# A nanobody against a DUF4276 domain-containing protein

The surface this nanobody covers belongs to a DUF4276 domain-containing protein from Pseudomonadota. It combines helical segments and short stretches of strand, rich in leucine and isoleucine, with loops that carry histidine, glutamine and lysine. All structures here are computed, and every effect on binding is a call drawn from a model's assessment of the interface, not a measurement.

Target sequence: MVKVGFIVEGDSEKVLIESAGFRKWASEQGIEICSPVINAKGGGNLLPHHIGPMLAQFERSQPQHIVILTDLEDAPNVEAVKTRVTTKHANLIFVAVKALEAWFLADTEAMQRWLKCTDFYESAPEQTPGMPWDWLKEVAKHHGARGPGTNKVIFAKKMCGALNYHFGRAAVHPACPSATAFHDGLRALVAPQS

Starting nanobody: QVQLVESGGGLVQPGGSLRLSCAASGFTLSDYDVNWYRQVPGQGLEWVTSIYDDGSTYYADSVKGRFTVSRDNPKSTVSLQMNSLKPEDTGVYYCMAFQWGPGVRFHWGQGTQVTVSS

In silico complex, binder last:
């Protein structure tokens, strides 16, 4: 098992990485997720001068790799976000495009469970009108369903819990390359198998 | 074998100075970020300063203006100049070499005692 520590932008990302479904997927890849997953409490705390203090929190778990998961949000592109974090280690920085909620949109099964329907499919999770959180509200309205509420973390817990969100389904969505990049980037940390 | 060794600690009066050294053997220190932490009595590890492989430096607020970190890659050493020392700077100081990227490595030193006392 390859031990991977995570530093994430916020509580929704922490919910995903710590979820039973994600842990199971990671274990199947040969990845052990170090505890705790570190919540940076905002993208502004992922600058180089904030990383050093966070590294001491990994003393006990001794990860072999440290990975950053953050959101694009209003940044111009993924490379701009990665360069802001570090210029040398771009392969360990992953950016959800435009935000984590795009990855929820990319899991057709979990979305259909949330909407209580069998005909939902989001063709462009990364190219939603506006932010994907606001698009979730419009999607629910179109299906005559209740919206995602007002708290992104509660929604993330619902998706990763009772709605059985599975990262592997988001990663194979043909129009969600940021999820695919995270999937493939994590798998690349494990030595080639026999 | 990989080794990281601190030296230069000791007893000093308030307002005094010490220079700590962190010496690497068995690996290429120039590829590593180096962090200094201290174990303050009654507390866990506290981050003091970092020097990155590109030479950029960062300091905890409690030591800014008093401490200066530097690296000498040909000698495989990092130094921590500590000026205007206070009793609250007392503790065991550890250097940690960290390589971000494929095959993350944490190399910890054994620590060196700094005591600031009248």
């Amino acid at each position: 098992m390859v031990k991977v520590g995570f530093i994430v932008e916020g509580d929704s990302e922490k919910v995903l990485i710590e979820s039973a479904g994600f842990r199971k997927w990671a274990s199947e890849q040969g990845i052990e997720i170090c505890s705790p997953v570190i919540n940076a409490k905002g993208g502004g705390n992922l600058l180089p001068h904030h990383i050093g203090p966070m590294l001491a929190q990994f003393e006990r778990s001794q990860p072999q790799h440290i990975v950053i998961l953050t959101d694009l949000e209003d940044a111009p592109n993924v490379e701009a976000v990665k360069t802001r974090v570090t210029t040398k280690h771009a392969n360990l920085i992953f950016v959800a495009v435009k935000a984590l909620e795009a990855w929820f949109l990319a899991d057709t099964e979990a979305m259909q469970r949330w909407l209580k329907c069998t005909d939902f499919y989001e063709s462009a999770p990364e190219q939603t009108p506006g932010m994907p959180w606001d698009w979730l509200k419009e999607v629910a309205k179109h299906h005559g369903a209740r919206g995602p509420g007002t708290n992104k973390v509660i929604f993330a817990k619902k998706m990763c819990g009772a709605l059985n969100y599975h990262f592997g389904r988001a990663a194979v969505h043909p129009a969600c390359p940021s999820a695919t990049a995270f999937h493939d980037g994590l798998r690349a940390l494990v030595a080639p198998q026999s | 074998q990989v080794q990281l060794v601190e030296s230069g600690g000791g007893l000093v009066q308030p307002g005094g100075s010490l220079r700590l050294s962190c010496a690497a053997s068995g690996f290429t220190l120039s590829d590593y970020d180096v962090n200094w932490y201290r174990q303050v009595p009654g507390q866990g590890l506290e981050w003091v300063t970092s020097i990155y492989d590109d030479g950029s430096t960062y300091y905890a607020d409690s030591v800014k203006g008093r401490f200066t970190v530097s690296r000498d890659n040909p000698k495989s050493t990092v130094s921590l100049q500590m000026n205007s020392l206070k009793p609250e700077d007392t503790g065991v100081y550890y250097c940690m070499a960290f390589q971000w990227g494929p095959g993350v490595r944490f190399h910890w030193g054994q620590g060196t005692q700094v005591t600031v006392s009248s």

Residues are numbered sequentially along each chain, without an antibody numbering scheme. At the start, the binder's CDR3 lies across the target's L55, I66 and L92, its CDR2 reaches the loops around P48 and K88, and its framework meets the helix from G52 to E59. Each mutant is made from the working design, the best so far, and compared with it.

## CDR2 at the rim

The binder bearing D to W at position 53 is predicted to engage the target less tightly than the working design does. In CDR2, D53 lies against the target's K88 and forms a salt bridge with it. Tryptophan is bulky and uncharged, and the model cannot place this mutant with confidence, which suggests that the charge pairing matters.

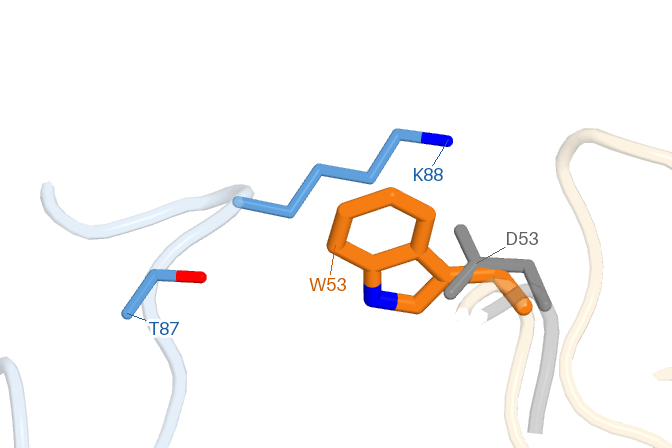
D to W at binder position 53 near the target's T87 and K88, with the old side chain gray, the new one orange and target residues blue. In every panel, a dashed line is a polar contact in that particular model; the text follows the consensus of the predictions, so the two can differ.

S to T at position 56, also in CDR2, has a roughly neutral influence on predicted binding. Neither residue keeps a steady contact with the target, so the added methyl group apparently has little to act on. S56 stays.

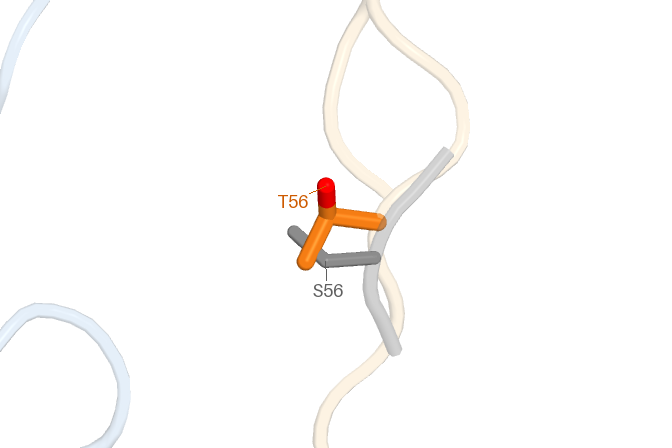
S to T at binder position 56, with no target residue close enough to be drawn.

## CDR3 across the strands and helices

Per the model, binding moves downward after V to S at position 104. The binder's V104 rests against the target's Q64 and H65, and its backbone forms a hydrogen bond with that of Q64. No reliable binding arrangement emerges for the mutant. Serine has the same backbone groups, so the likely loss is valine's nonpolar bulk and its preference for an extended chain.

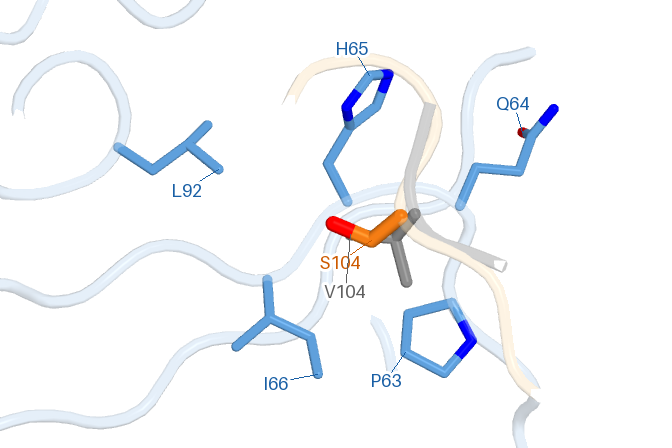
V to S at binder position 104, with the target's P63, Q64, H65, I66 and L92.

Introduced into the binder, W to L at position 100 compromises the computed affinity. W100 nestles among the target's I51, I66, I68, H89 and L92, while its backbone makes a hydrogen bond to H89. Leucine is hydrophobic too, but probably too small to span this pocket, and the mutant's position on the target becomes uncertain.

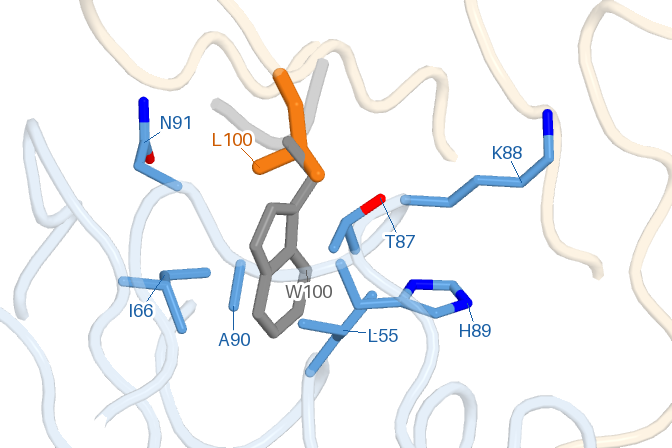
W to L at binder position 100, with the target's L55, I66, H89 and neighboring residues.

Should the binder carry V to T at position 104, its affinity is expected to fall. Threonine nearly matches valine in shape, with a hydroxyl in place of one methyl, yet the model finds no dependable placement. Branching alone therefore seems insufficient beside the target's Q64 and H65, where a nonpolar side chain appears to be preferred.

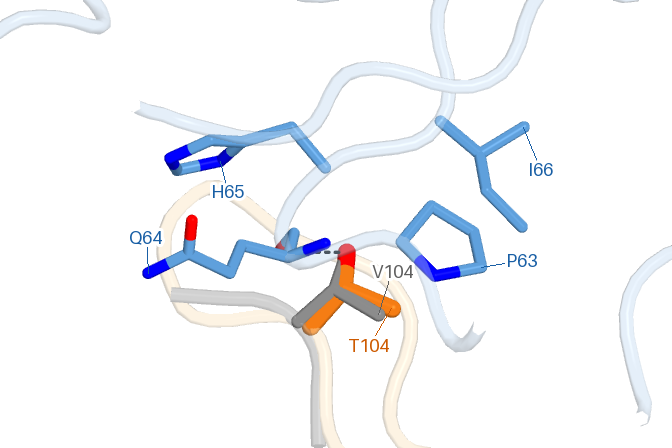
V to T at binder position 104, with the target's P63, Q64, H65 and I66.

The predicted effect of W to Y at position 100 is a reduction in binding. Tyrosine keeps an aromatic ring, but offers less surface and brings a hydroxyl toward the target's isoleucines and leucine. The modelled complex is too uncertain to show which contacts survive.

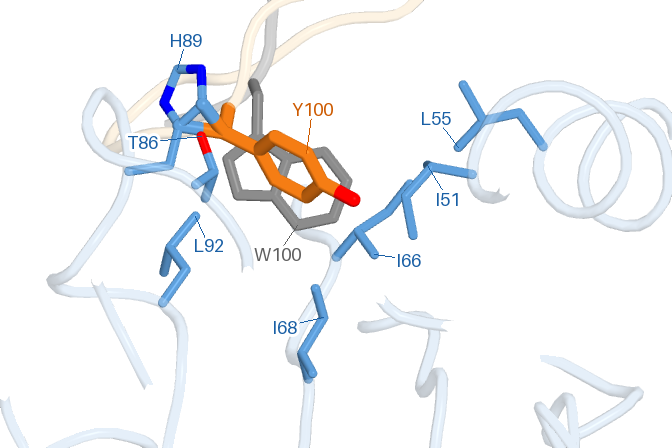
W to Y at binder position 100, with the target's I51, I66, I68, H89 and L92 among the residues drawn.

With W to H at position 100, the binder is modelled to hold the target less tightly, again without a trustworthy arrangement. Histidine retains a ring nitrogen, but its small, polar ring is presumably a poor substitute for indole against the target's I51, I66 and L92.

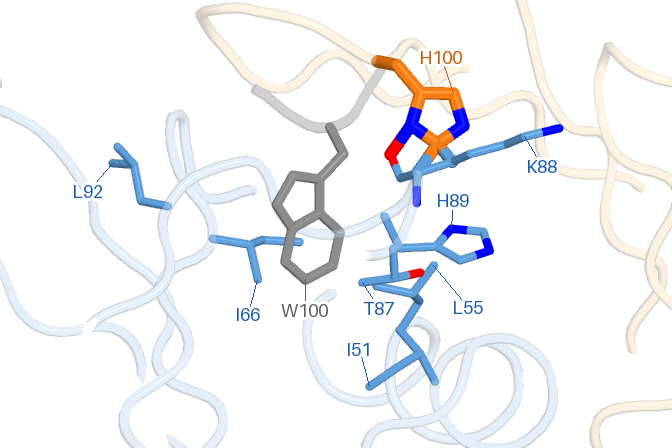
W to H at binder position 100, with the target's I51, I66, H89, L92 and nearby residues.

W to N at position 100 disfavors binding in the prediction, and the binder finds no well-defined seat. A short amide would leave much of the pocket empty and be costly to remove from water. Taken together, the replacements suggest that this site needs both tryptophan's size and its hydrophobic face.

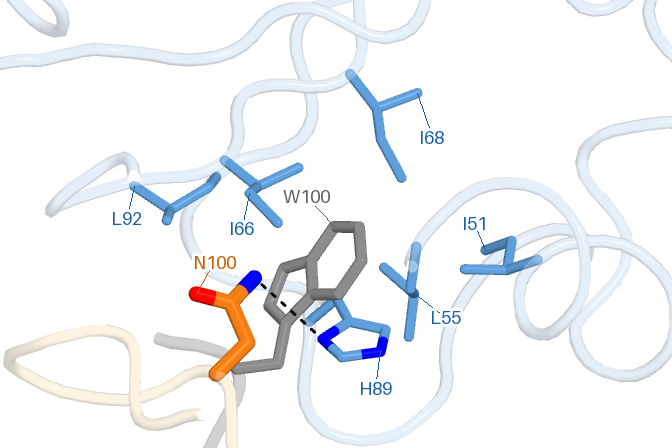
W to N at binder position 100, with the target's I51, L55, I66, I68, H89 and L92.

After F to Y at position 106, computed binding moves downward. The binder's F106 leans on the target's P63 and I66, whereas the mutant cannot be positioned with any assurance. The only addition is a hydroxyl, which may be crowded or lack a partner on this nonpolar surface. The starting sequence remains the working design.

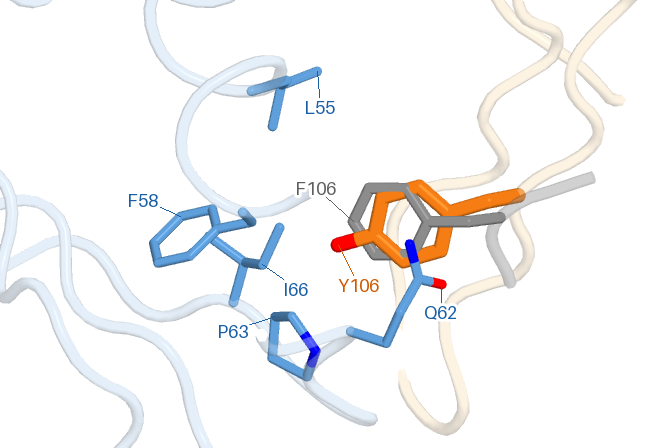
F to Y at binder position 106, with the target's L55, F58, Q62, P63 and I66.

## CDR2 beside the target's H49

Y to T at position 58 gives an improved predicted affinity. Both side chains touch the target's H49, but their neighbors behave differently. The binder's Y52 shifts its hydrogen bond from the backbone of P48 to that of H49 and now lies against H49, while the binder's S56 gains a hydrogen bond to the same histidine. The smaller residue plausibly lets CDR2 settle around it. T58 is carried forward.

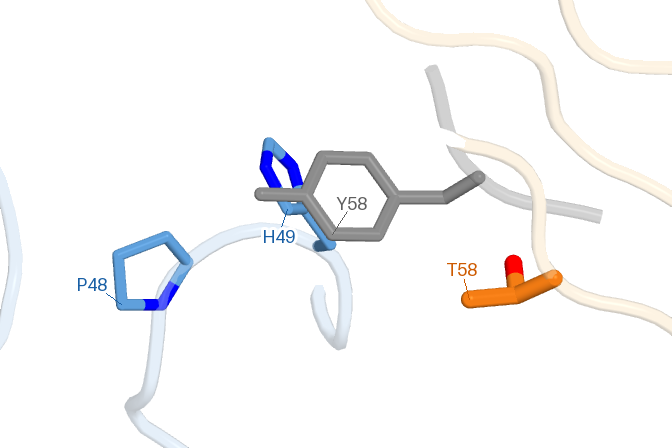
Y to T at binder position 58, with the target's P48 and H49.

## The CDR3 tip and the neighboring CDR2 surface

Should the binder carry G to Q at position 101, its affinity is predicted to rise. Glycine only grazes the target's H65, H89 and L92. Glutamine lies along H89 and L92 and forms hydrogen bonds with H89 and N91, a good match for a polar rim beside a hydrophobic pocket.

Elsewhere, the binder's T58 gains a hydrogen bond to the H49 backbone and W100 gains contact with I51, while the backbone bonds from W100 to H89 and from G103 to H65 disappear. The exchange appears worthwhile, and Q101 joins the working design.

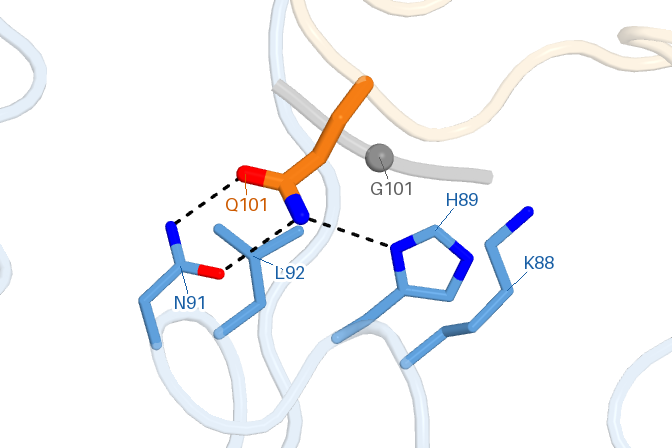
G to Q at binder position 101, with the target's K88, H89, N91 and L92.

The modelled effect of V to H at position 104 is a large reduction in binding. Valine now touches the target's I66 as well as Q64 and H65, and keeps its backbone bond to Q64. Histidine yields no credible complex. Like serine and threonine it adds polarity, and its ring may also be too wide for the space.

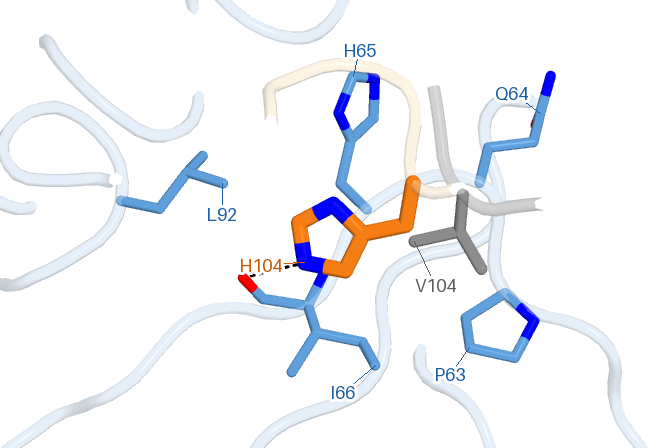
V to H at binder position 104, with the target's P63, Q64, H65, I66 and L92.

The present working design, given W to L at position 100, is predicted to engage the target less tightly. Here tryptophan contacts the target's I51, I66, I68, T86, H89, L92 and I93 and makes a hydrogen bond to the I66 backbone. This time the leucine mutant can be placed, but of these residues it reaches only I66, H89 and L92, and the hydrogen bond is gone. The binder's T58 also loses its bond to the H49 backbone. The picture supports the idea that leucine underfills the pocket.

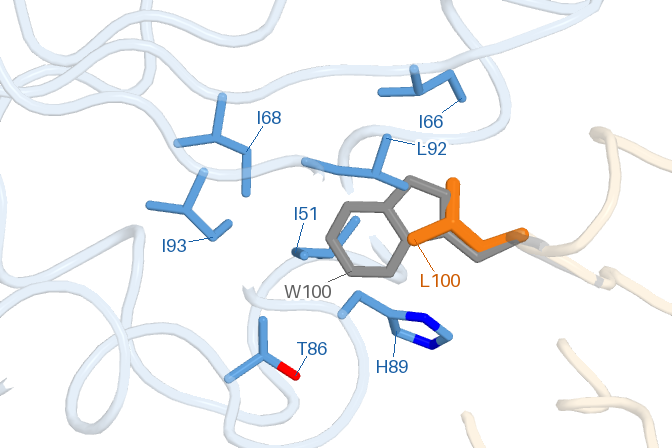
W to L at binder position 100, with the target's I51, I66, I68, T86, H89, L92 and I93.

S to Y at position 50, in CDR2, strongly disfavors predicted binding. Serine just brushes the target's G52, while tyrosine presses against G52 and L55. However, the binder's Y52 loses its contact with H49, and both Y52 and T58 lose their hydrogen bonds to that residue's backbone. The ring probably acts as a wedge, gaining local contact while lifting CDR2 away.

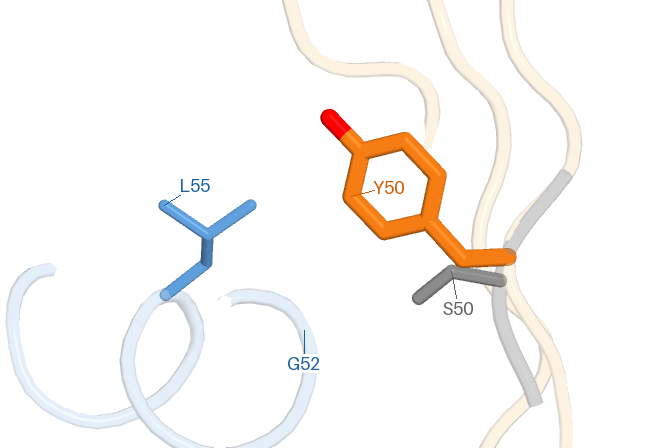
S to Y at binder position 50, with the target's G52 and L55.

Per the model, binding moves sharply downward after Q to Y at position 101. Tyrosine still touches the target's H89, but gives up glutamine's contact with L92 and its hydrogen bonds to H89 and N91. A rigid ring seems unable to put polar atoms where the flexible amide does.

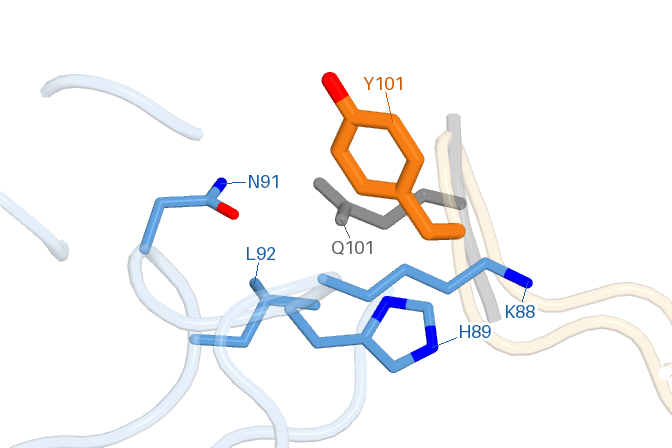
Q to Y at binder position 101, with the target's K88, H89, N91 and L92.

Introduced into CDR3, G to I at position 103 improves the computed affinity. Glycine merely skims the target's Q64 and H65, whereas isoleucine rests against Q64, with no other contact changes. It probably covers the carbon portion of that glutamine and may also stiffen the loop. I103 is kept.

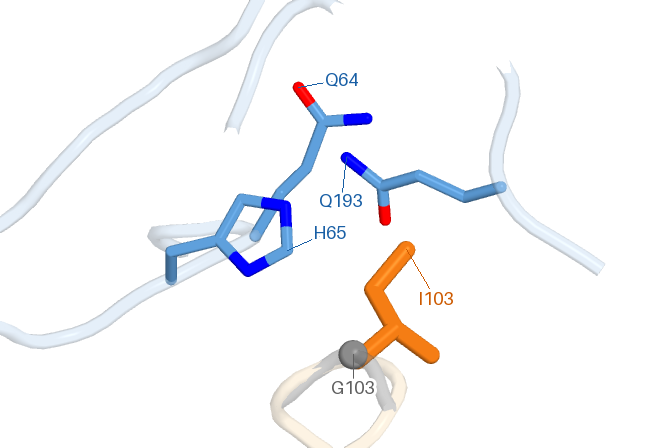
G to I at binder position 103, with the target's Q64, H65 and Q193.

With P to Y at position 102, affinity is expected to fall steeply. Proline hardly meets the target's H65, while tyrosine contacts H65 and L189 and makes a backbone hydrogen bond to H65. The binder also gains contacts from L45 to E59 and from F106 to I66, along with a backbone bond from W100 to H89.

Against these gains, W100 loses contact with the target's L92, and Q101 loses its hydrogen bonds to H89 and N91. Proline may hold the turn in the shape its neighbors need, and P102 stays.

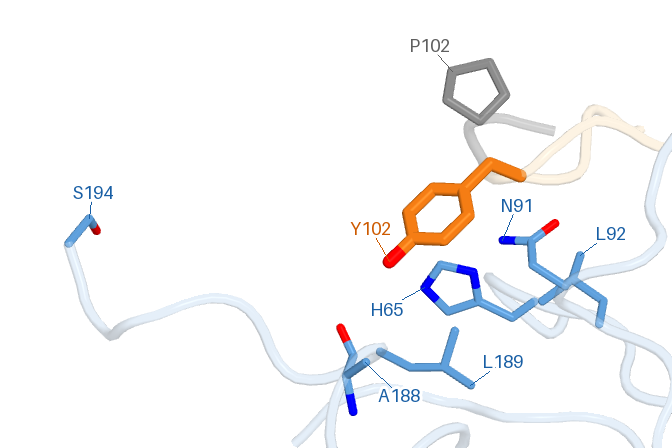
P to Y at binder position 102, with the target's H65, N91, L92, A188, L189 and S194.

## The whole interface

The best design combines Y to T at position 58, G to Q at position 101 and G to I at position 103. It is predicted to bind far better than the starting nanobody, and its interface is modelled with confidence.

Final nanobody: QVQLVESGGGLVQPGGSLRLSCAASGFTLSDYDVNWYRQVPGQGLEWVTSIYDDGSTTYADSVKGRFTVSRDNPKSTVSLQMNSLKPEDTGVYYCMAFQWQPIVRFHWGQGTQVTVSS

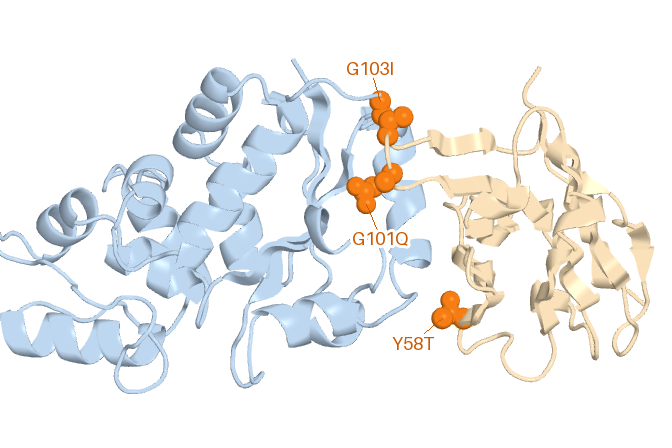
The final complex, with the target pale blue, the binder pale orange and the side chains that differ from the start as orange spheres.

The predictions favor a hydrophobic center supplied by CDR3. The binder's W100 fills the pocket among the target's I51, I68, H89 and L92 and makes a hydrogen bond to the I66 backbone. A compact, nonpolar V104 lies along the target's P63 to I66, and F106 now meets L55 and F58. The binder's M96 and F98 also cover L55, and framework residues Y37, W47 and W108 support the adjoining helix, although none of these was varied.

Around that center, the predictions favor an acidic D53 opposite the target's K88, a flexible amide at binder position 101 for H89 and N91, and isoleucine at 103 against Q64. Small residues at binder positions 50 and 58 appear to let Y52 reach the target's H49, and proline at 102 seems to preserve the turn. They disfavor smaller side chains at 100, added polarity at 104 or 106, and bulky aromatics at 50, 53, 101 or 102, even where the new ring makes contacts of its own.